Researcher: The target is a ferrous iron transporter FeoA-like domain-containing protein from Bacteroidota: MLRLSELIQGQKGMIRKIEDGPFAVQLMEMGFIIDKPVQVDHIAPFGDPIAVQIAGYVLSIRKADAAHVWVEL

The starting binder is an antibody Fv: VH: QVQLVQSGAEVKKPGASVKVSCKASGYTFTDYNINWMRQAPGQGLEWMGWIDPEEGYTKYADKFQGRVTFTLDTSISTAYMELSRLRSDDTAVYYCARIRRSLQSLDYWGQGTLVTVSS VL: DVVMTQSPLSLPVTLGQPASISCRSSQSLEEGFVVPDYHWYLQKPGQSPQLLIYKISNRFSGVPDRFSGSGSGTDFTLKISRVEAEDVGVYYCMQVSGPTHTFGQGTKLEIK

Backbone model:
Amino acid sequence: MLRLSELIQGQKGMIRKIEDGPFAVQLMEMGFIIDKPVQVDHIAPFGDPIAVQIAGYVLSIRKADAAHVWVEL
Amino acid sequence: QVQLVQSGAEVKKPGASVKVSCKASGYTFTDYNINWMRQAPGQGLEWMGWIDPEEGYTKYADKFQGRVTFTLDTSISTAYMELSRLRSDDTAVYYCARIRRSLQSLDYWGQGTLVTVSS
Amino acid sequence: DVVMTQSPLSLPVTLGQPASISCRSSQSLEEGFVVPDYHWYLQKPGQSPQLLIYKISNRFSGVPDRFSGSGSGTDFTLKISRVEAEDVGVYYCMQVSGPTHTFGQGTKLEIK
């Protein structure tokens, strides 16, 4: 498994785990749900933040926060 | 040529419902979410929510949660907005617009649909 | 909830002069993991809104280079270097924060 922050542009993964932390509930409310897909849409010019396709919309998220989401390719 | 064409103006009584259509052409309908906005006479734009035509996800602005429903007929590339239990302050021009997921901006808008709610 | 506050709400400008519109987000800089995007729209009299500037500073296709956007944090600015008659209308900033979109109140630009 990889952290979502480790994916490159265009990679799609299946969410397998969300680490406990200050944003875990917010991530789930925004559509980060176990066994749902996520795809890196683009990465900002300096490598952070990343924009991901999730639950029908695109979310820009900092890599540090994305690192709490684990995906399987 | 991208185009969003909305249904015609409607006059409704308080307590009724209205359903506005938004027919898309010139692009792959399932590639772009459809957003709905309204604008009361002489006032600013207000975001109502969006629907994802690929997966059917919806998001409703808190103000409209429980009164608005977004639906689709993908066979005719059409989105619908239904607003129930209408009040006189729901009188507005209602707009649909598409959003490109990568840019997160509303690049093409429908022409607007005037809904008048009066007793 | 996020509030987007525009200033001024009414902006009379002499033809050929510069114009500047500001927009401020109520969202705290110290909170949230979501990185918002900011856009500007123009609604000319009798028309639907049209996209001008996306993601703070990028001009949409066909938008003249006299329009520019800038900003950081919670404060954003739209500038018109030389106002022309066709620039009359109501300007809206908009924040996209995750799934949620929020418009400012609008700024009416008019020629005096």

Where do they meet?

Modeller: Numbering is sequential along each chain, with HC and LC marking the binder's heavy and light chains. LC CDR-L1 covers a hydrophobic patch around target F23, L27 and M30, and hydrogen-bonds to target S60 and R62. The HC loops gather around target A55 to V58 and reach target D41. All structures and binding outcomes here are computational estimates, not measurements.

Researcher: Gain, loss or no change from LC F33P?

Modeller: A predicted gain, and this mutant becomes the reference. Proline keeps the phenylalanine's contacts with target F23, L27, I61 and D65, gives up Q26 and M30, and adds a backbone-to-backbone hydrogen bond with R62. Its ring may hold CDR-L1 in a suitable shape.

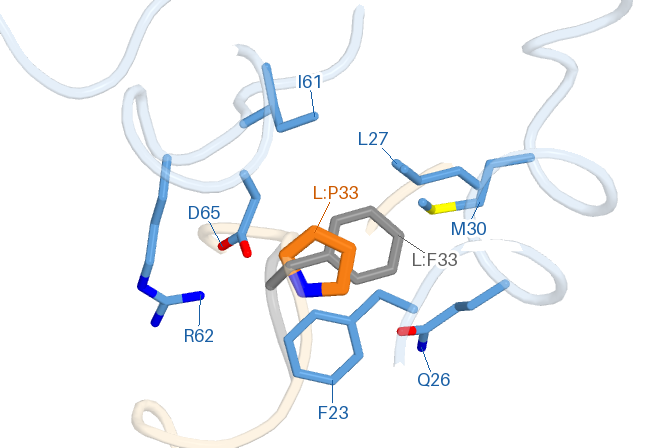
LC F33P, old side chain gray and new orange, with target residues including F23, L27 and R62 in blue. These views use one predicted model apiece and draw its polar contacts as dashes; a bond that most other predictions lack is treated as absent in the text.

Researcher: Is the LC P33E mutant a stronger binder?

Modeller: No, it is predicted to be far weaker. Its backbone still bonds to target R62, but the proline's packing disappears, as do the hydrogen bonds from HC S102 to target D41 and LC G32 to target R62. A carboxylate probably suits neither the hydrophobic patch nor nearby target D65.

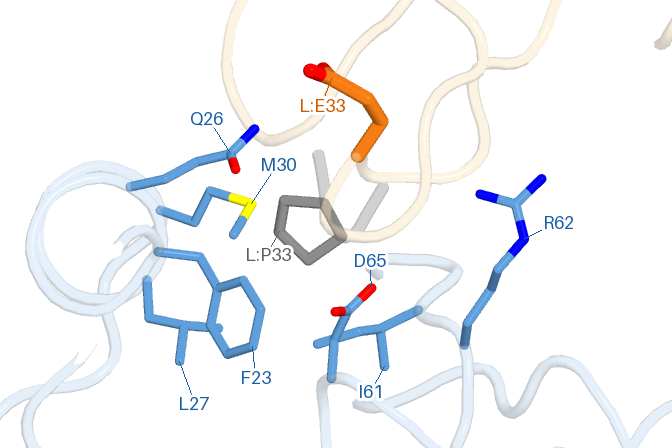
LC P33E beside target F23, L27, R62 and D65.

Researcher: Do HC Y57F and LC G98P leave affinity intact?

Modeller: No, predicted affinity drops sharply. In the reference, the tyrosine rests on target A55 and G56, while the glycine grazes target Y57 and L59. The mutant cannot be placed reliably, so contacts cannot explain the loss.

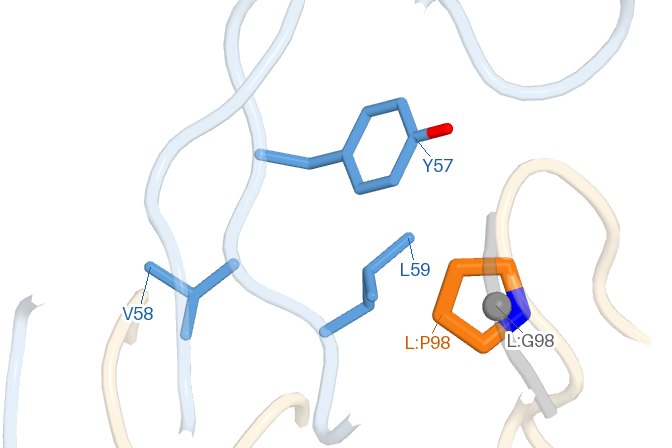
LC G98P near target Y57, V58 and L59.

Researcher: Is the binder improved by LC S97L?

Modeller: It appears so in the predictions, and the mutation joins the reference. Neither side chain at this CDR-L3 position steadily touches the target. Elsewhere, LC P99 gains contact with target M30, while LC P33 loses packing against target I61 and LC V35 against target S60. The benefit may be indirect, through how the loops sit.

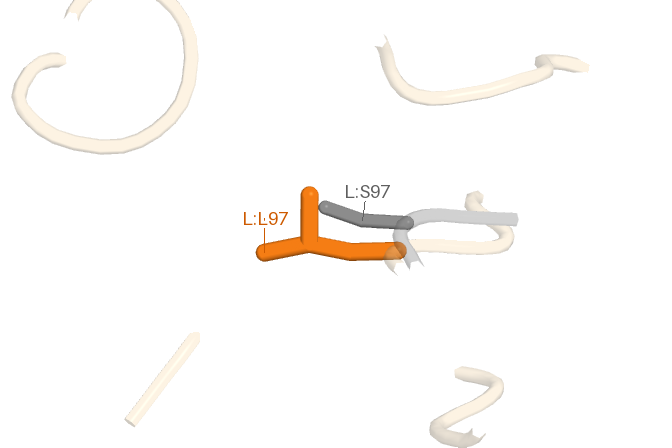
LC S97L, with no target residue close enough to show.

Researcher: Gain, loss or no change from LC E30W with LC P99M?

Modeller: A large predicted loss. Tryptophan only brushes target R62, where the glutamate's backbone makes a hydrogen bond. Methionine keeps the proline's contacts with target M30 and Y57. The missing bond or a looser CDR-L3 could be responsible.

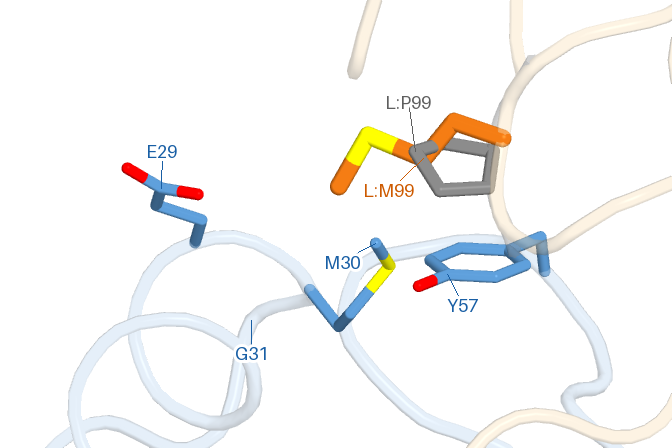
LC P99M beside target M30 and Y57.

Researcher: Do LC P33V and LC V34L make a stronger binder?

Modeller: No, a much weaker one is expected. LC V33 trades the backbone bond with target R62 for one to Q26 and leaves L27. LC L34 keeps target M30 but loses L59, and HC S102 no longer bonds to target D41. Hydrophobic character alone seems insufficient here.

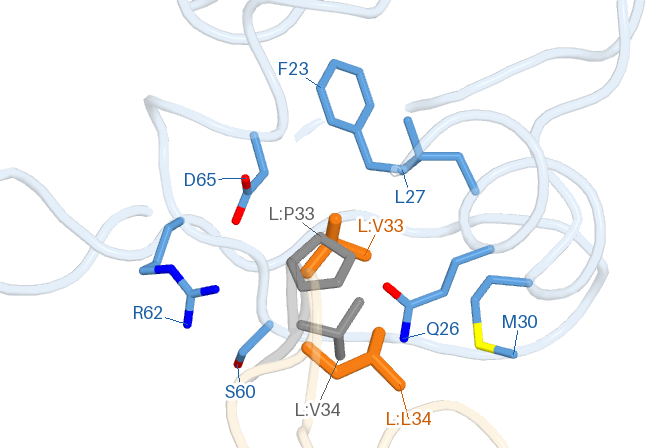
LC P33V and LC V34L with target F23, Q26, M30 and R62.

Researcher: Does affinity survive LC P33Y with LC V35E?

Modeller: No, computed affinity falls steeply. Tyrosine reaches target Q26 and M30 but loses L27 and the backbone bond to R62. Glutamate keeps target P49 and the backbone bond to S60, yet loses the valine's packing against R62 and forms no salt bridge with it. LC P99 also leaves target M30.

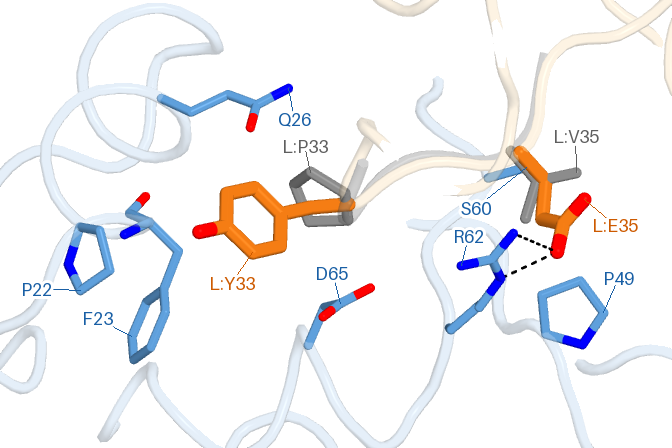
LC P33Y and LC V35E with target F23, P49, S60 and R62.

Researcher: Is the binder improved by HC Y57L with LC V35N?

Modeller: It appears not; modelled binding worsens greatly. Leucine touches target A55 but no longer G56. Asparagine replaces packing against target P49 and R62 with a hydrogen bond to R62. HC Q104 gains a bond to the target V58 backbone and LC P33 reaches target Q26, while LC P99 loses target M30. The new bonds apparently cannot repay the lost packing.

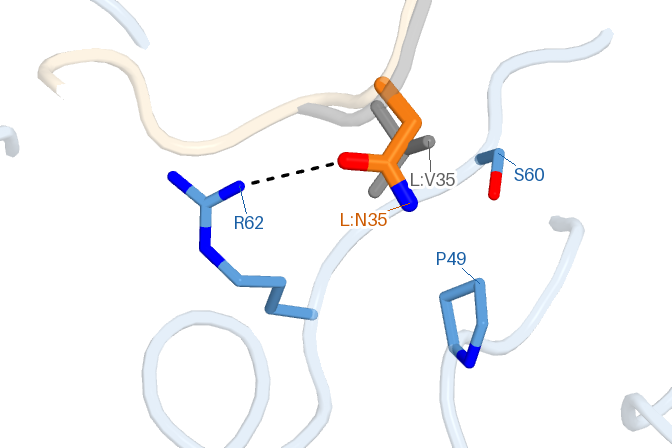
LC V35N beside target P49, S60 and R62.

Researcher: Gain, loss or no change from the reversion LC P33F?

Modeller: A large computed loss. Phenylalanine retains the proline's contacts, including the backbone bond with target R62, and adds target Q26 and I61. Contacts therefore don't explain the result, which suggests that proline's value lies in restraining the loop.

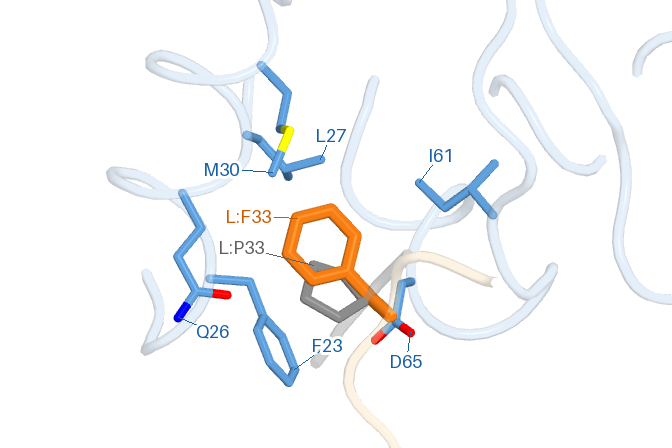
LC P33F among target F23, Q26, L27 and I61.

Researcher: Is the HC R101I mutant a stronger binder?

Modeller: No, it is predicted to be weaker. Both side chains lie against target V58 from CDR-H3, though LC P99 loses target M30. Arginine's charge may help near target D41, but the reference shows no salt bridge between them.

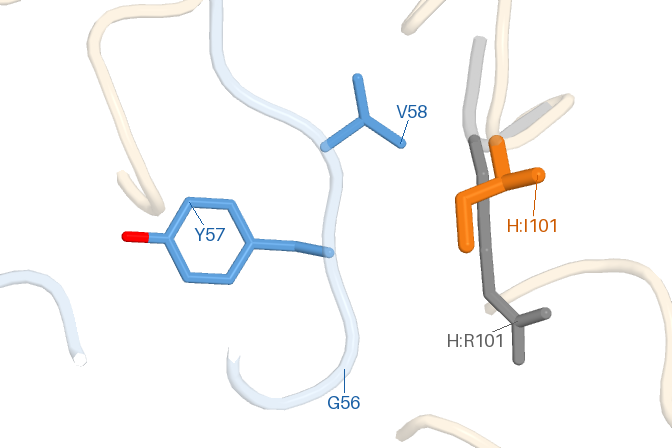
HC R101I near target G56, Y57 and V58.

Researcher: Does LC V35K leave affinity intact?

Modeller: No, predicted affinity drops. The backbone bond with target S60 survives, but packing against target P49 and R62 goes. Compact valine probably fits better than a long, positive side chain beside an arginine.

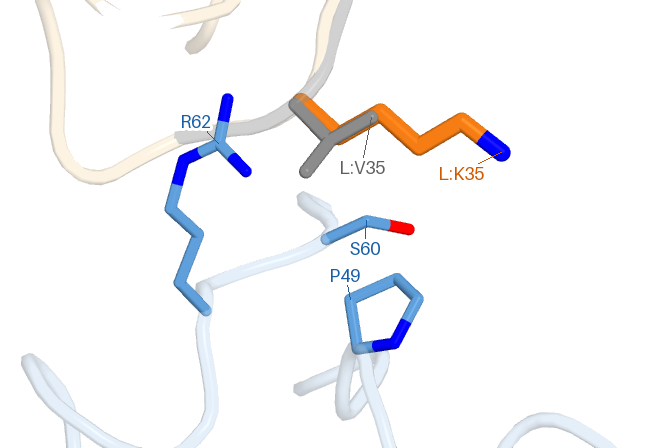
LC V35K beside target P49, S60 and R62.

Researcher: Is the binder improved by LC P33S with LC V34L?

Modeller: It appears not; expected binding is far worse. Serine keeps target F23 and D65 but loses L27 and the backbone bond to R62, and LC G32 loses its bond to that arginine too. Leucine preserves the contacts with target M30 and L59. That points toward the missing proline, although the leucine's effect is not isolated.

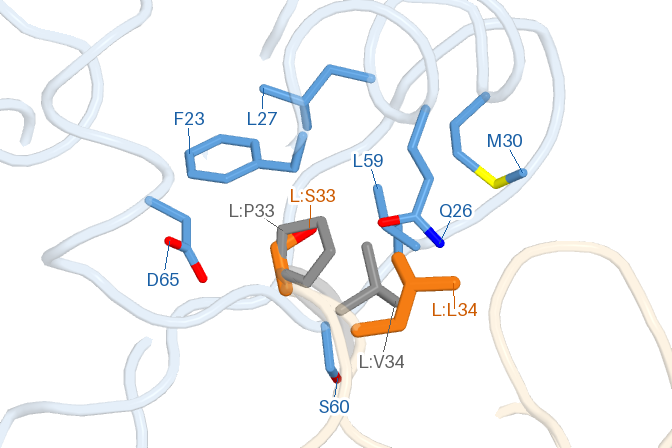
LC P33S and LC V34L with target F23, L27, M30 and L59.

Researcher: Gain, loss or no change from HC Y57K with HC S102F?

Modeller: A large loss is predicted. Lysine still lies against target A55 and G56, while phenylalanine exchanges the serine's hydrogen bond to target D41 for contact with H42. HC R101 gains a salt bridge to target D41 and CDR-L1 adds some packing, but LC P99 leaves target M30. Losing either the aromatic ring or the small hydrogen-bonding side chain could matter.

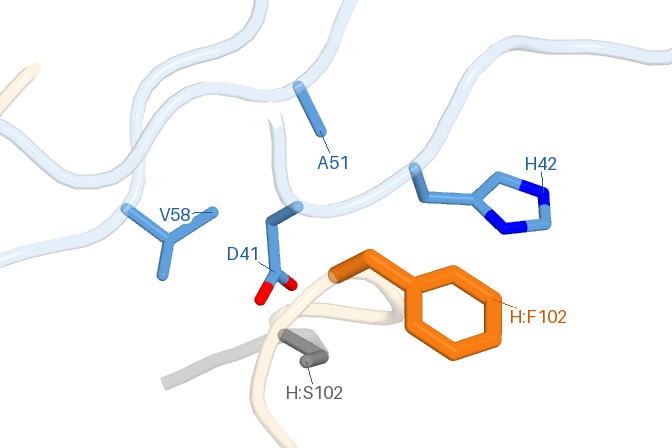
HC S102F near target D41 and H42.

Researcher: Do HC D52N and LC L29Q make a stronger binder?

Modeller: Yes, stronger by prediction, and both enter the reference. Asparagine keeps the aspartate's packing against target G56 and adds a hydrogen bond to its backbone, plausibly because an amide can donate where a carboxylate cannot. LC Q29 bonds through its own backbone to target R62, whereas leucine has no steady contact. Either mutation, or both, could supply the gain.

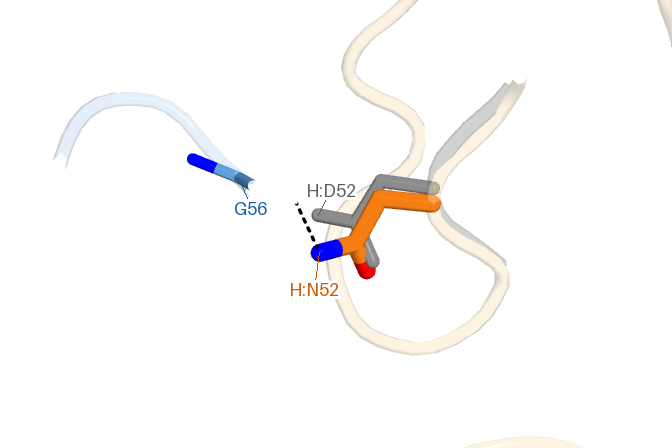
HC D52N beside target G56.

Researcher: Do HC N52L and HC Y57L leave affinity intact?

Modeller: No, modelled affinity drops. HC L52 touches target G56 without the hydrogen bond, and HC L57 keeps only target A55. Both changes plausibly loosen the hold of CDR-H2 on this target loop.

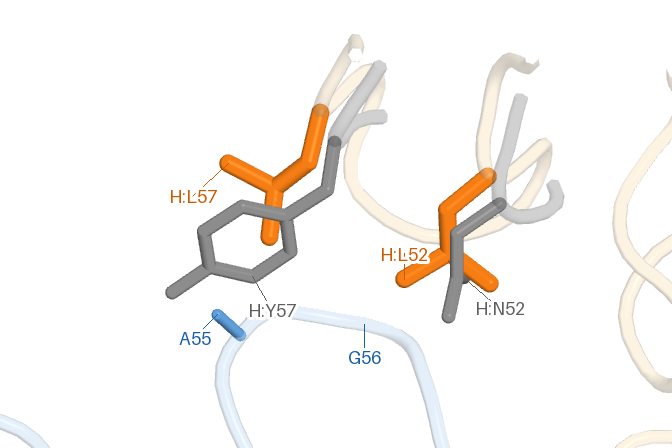
HC N52L and HC Y57L beside target A55 and G56.

Researcher: Is the binder improved by HC Q104S?

Modeller: It appears not; predicted binding is about the same, so the reference stays. The shorter serine loses the glutamine's contact with target V58, suggesting that this contact contributes little.

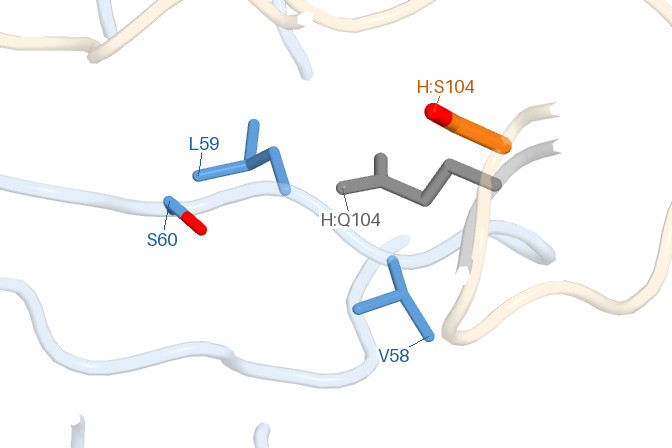
HC Q104S near target V58, L59 and S60.

Researcher: Gain, loss or no change from LC H101S?

Modeller: Essentially no predicted change, and the mutation is not kept. Neither residue makes a lasting target contact from this CDR-L3 position, which fits the result.

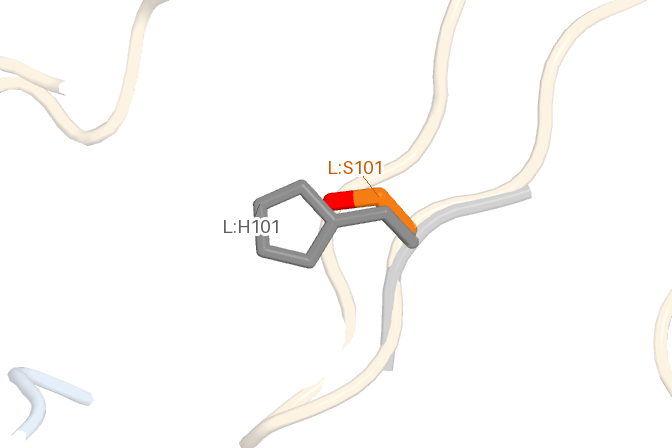
LC H101S, with no target residue close enough to show.

Researcher: Which design is best overall?

Modeller: The one carrying LC F33P, LC S97L, LC L29Q and HC D52N. It has a confidently modelled interface and is predicted to bind far better than the start: VH: QVQLVQSGAEVKKPGASVKVSCKASGYTFTDYNINWMRQAPGQGLEWMGWINPEEGYTKYADKFQGRVTFTLDTSISTAYMELSRLRSDDTAVYYCARIRRSLQSLDYWGQGTLVTVSS VL: DVVMTQSPLSLPVTLGQPASISCRSSQSQEEGPVVPDYHWYLQKPGQSPQLLIYKISNRFSGVPDRFSGSGSGTDFTLKISRVEAEDVGVYYCMQVLGPTHTFGQGTKLEIK

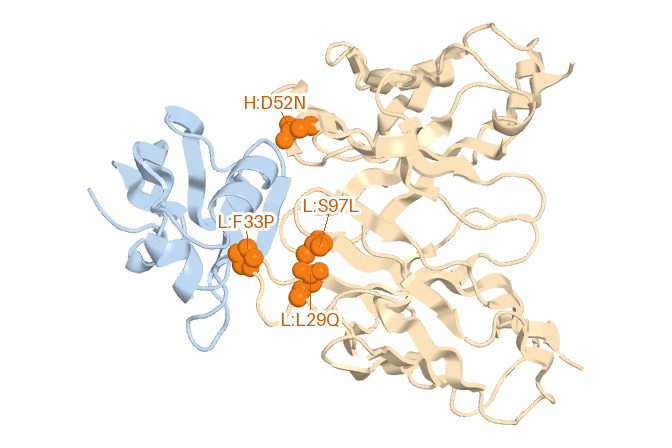
The final complex, with the target pale blue, the binder pale orange and the side chains that differ from the start as orange spheres.

Researcher: What does this target want from a binder?

Modeller: The predictions favor a CDR-L1 whose backbone bonds to target S60 and R62, with proline at LC 33 against target F23 and L27, and compact valines at LC 34 and 35. They favor leucine at LC 97, apparently indirectly, while LC P99 covers target M30 and Y57.

Around target G56, the favored design places the amides of HC N33 and N52 and the aromatic rings of HC W50 and Y57, though the gain with HC N52 comes paired with LC Q29. It keeps HC R101 against target V58 and the small, polar HC S102 at target D41.

The predictions argue against replacing LC P33, putting charged or polar side chains at LC 35, or swapping HC R101 for isoleucine. Replacing HC Y57 also fares poorly, though always alongside another mutation. Loop shape and fit seem to count for more than extra contacts.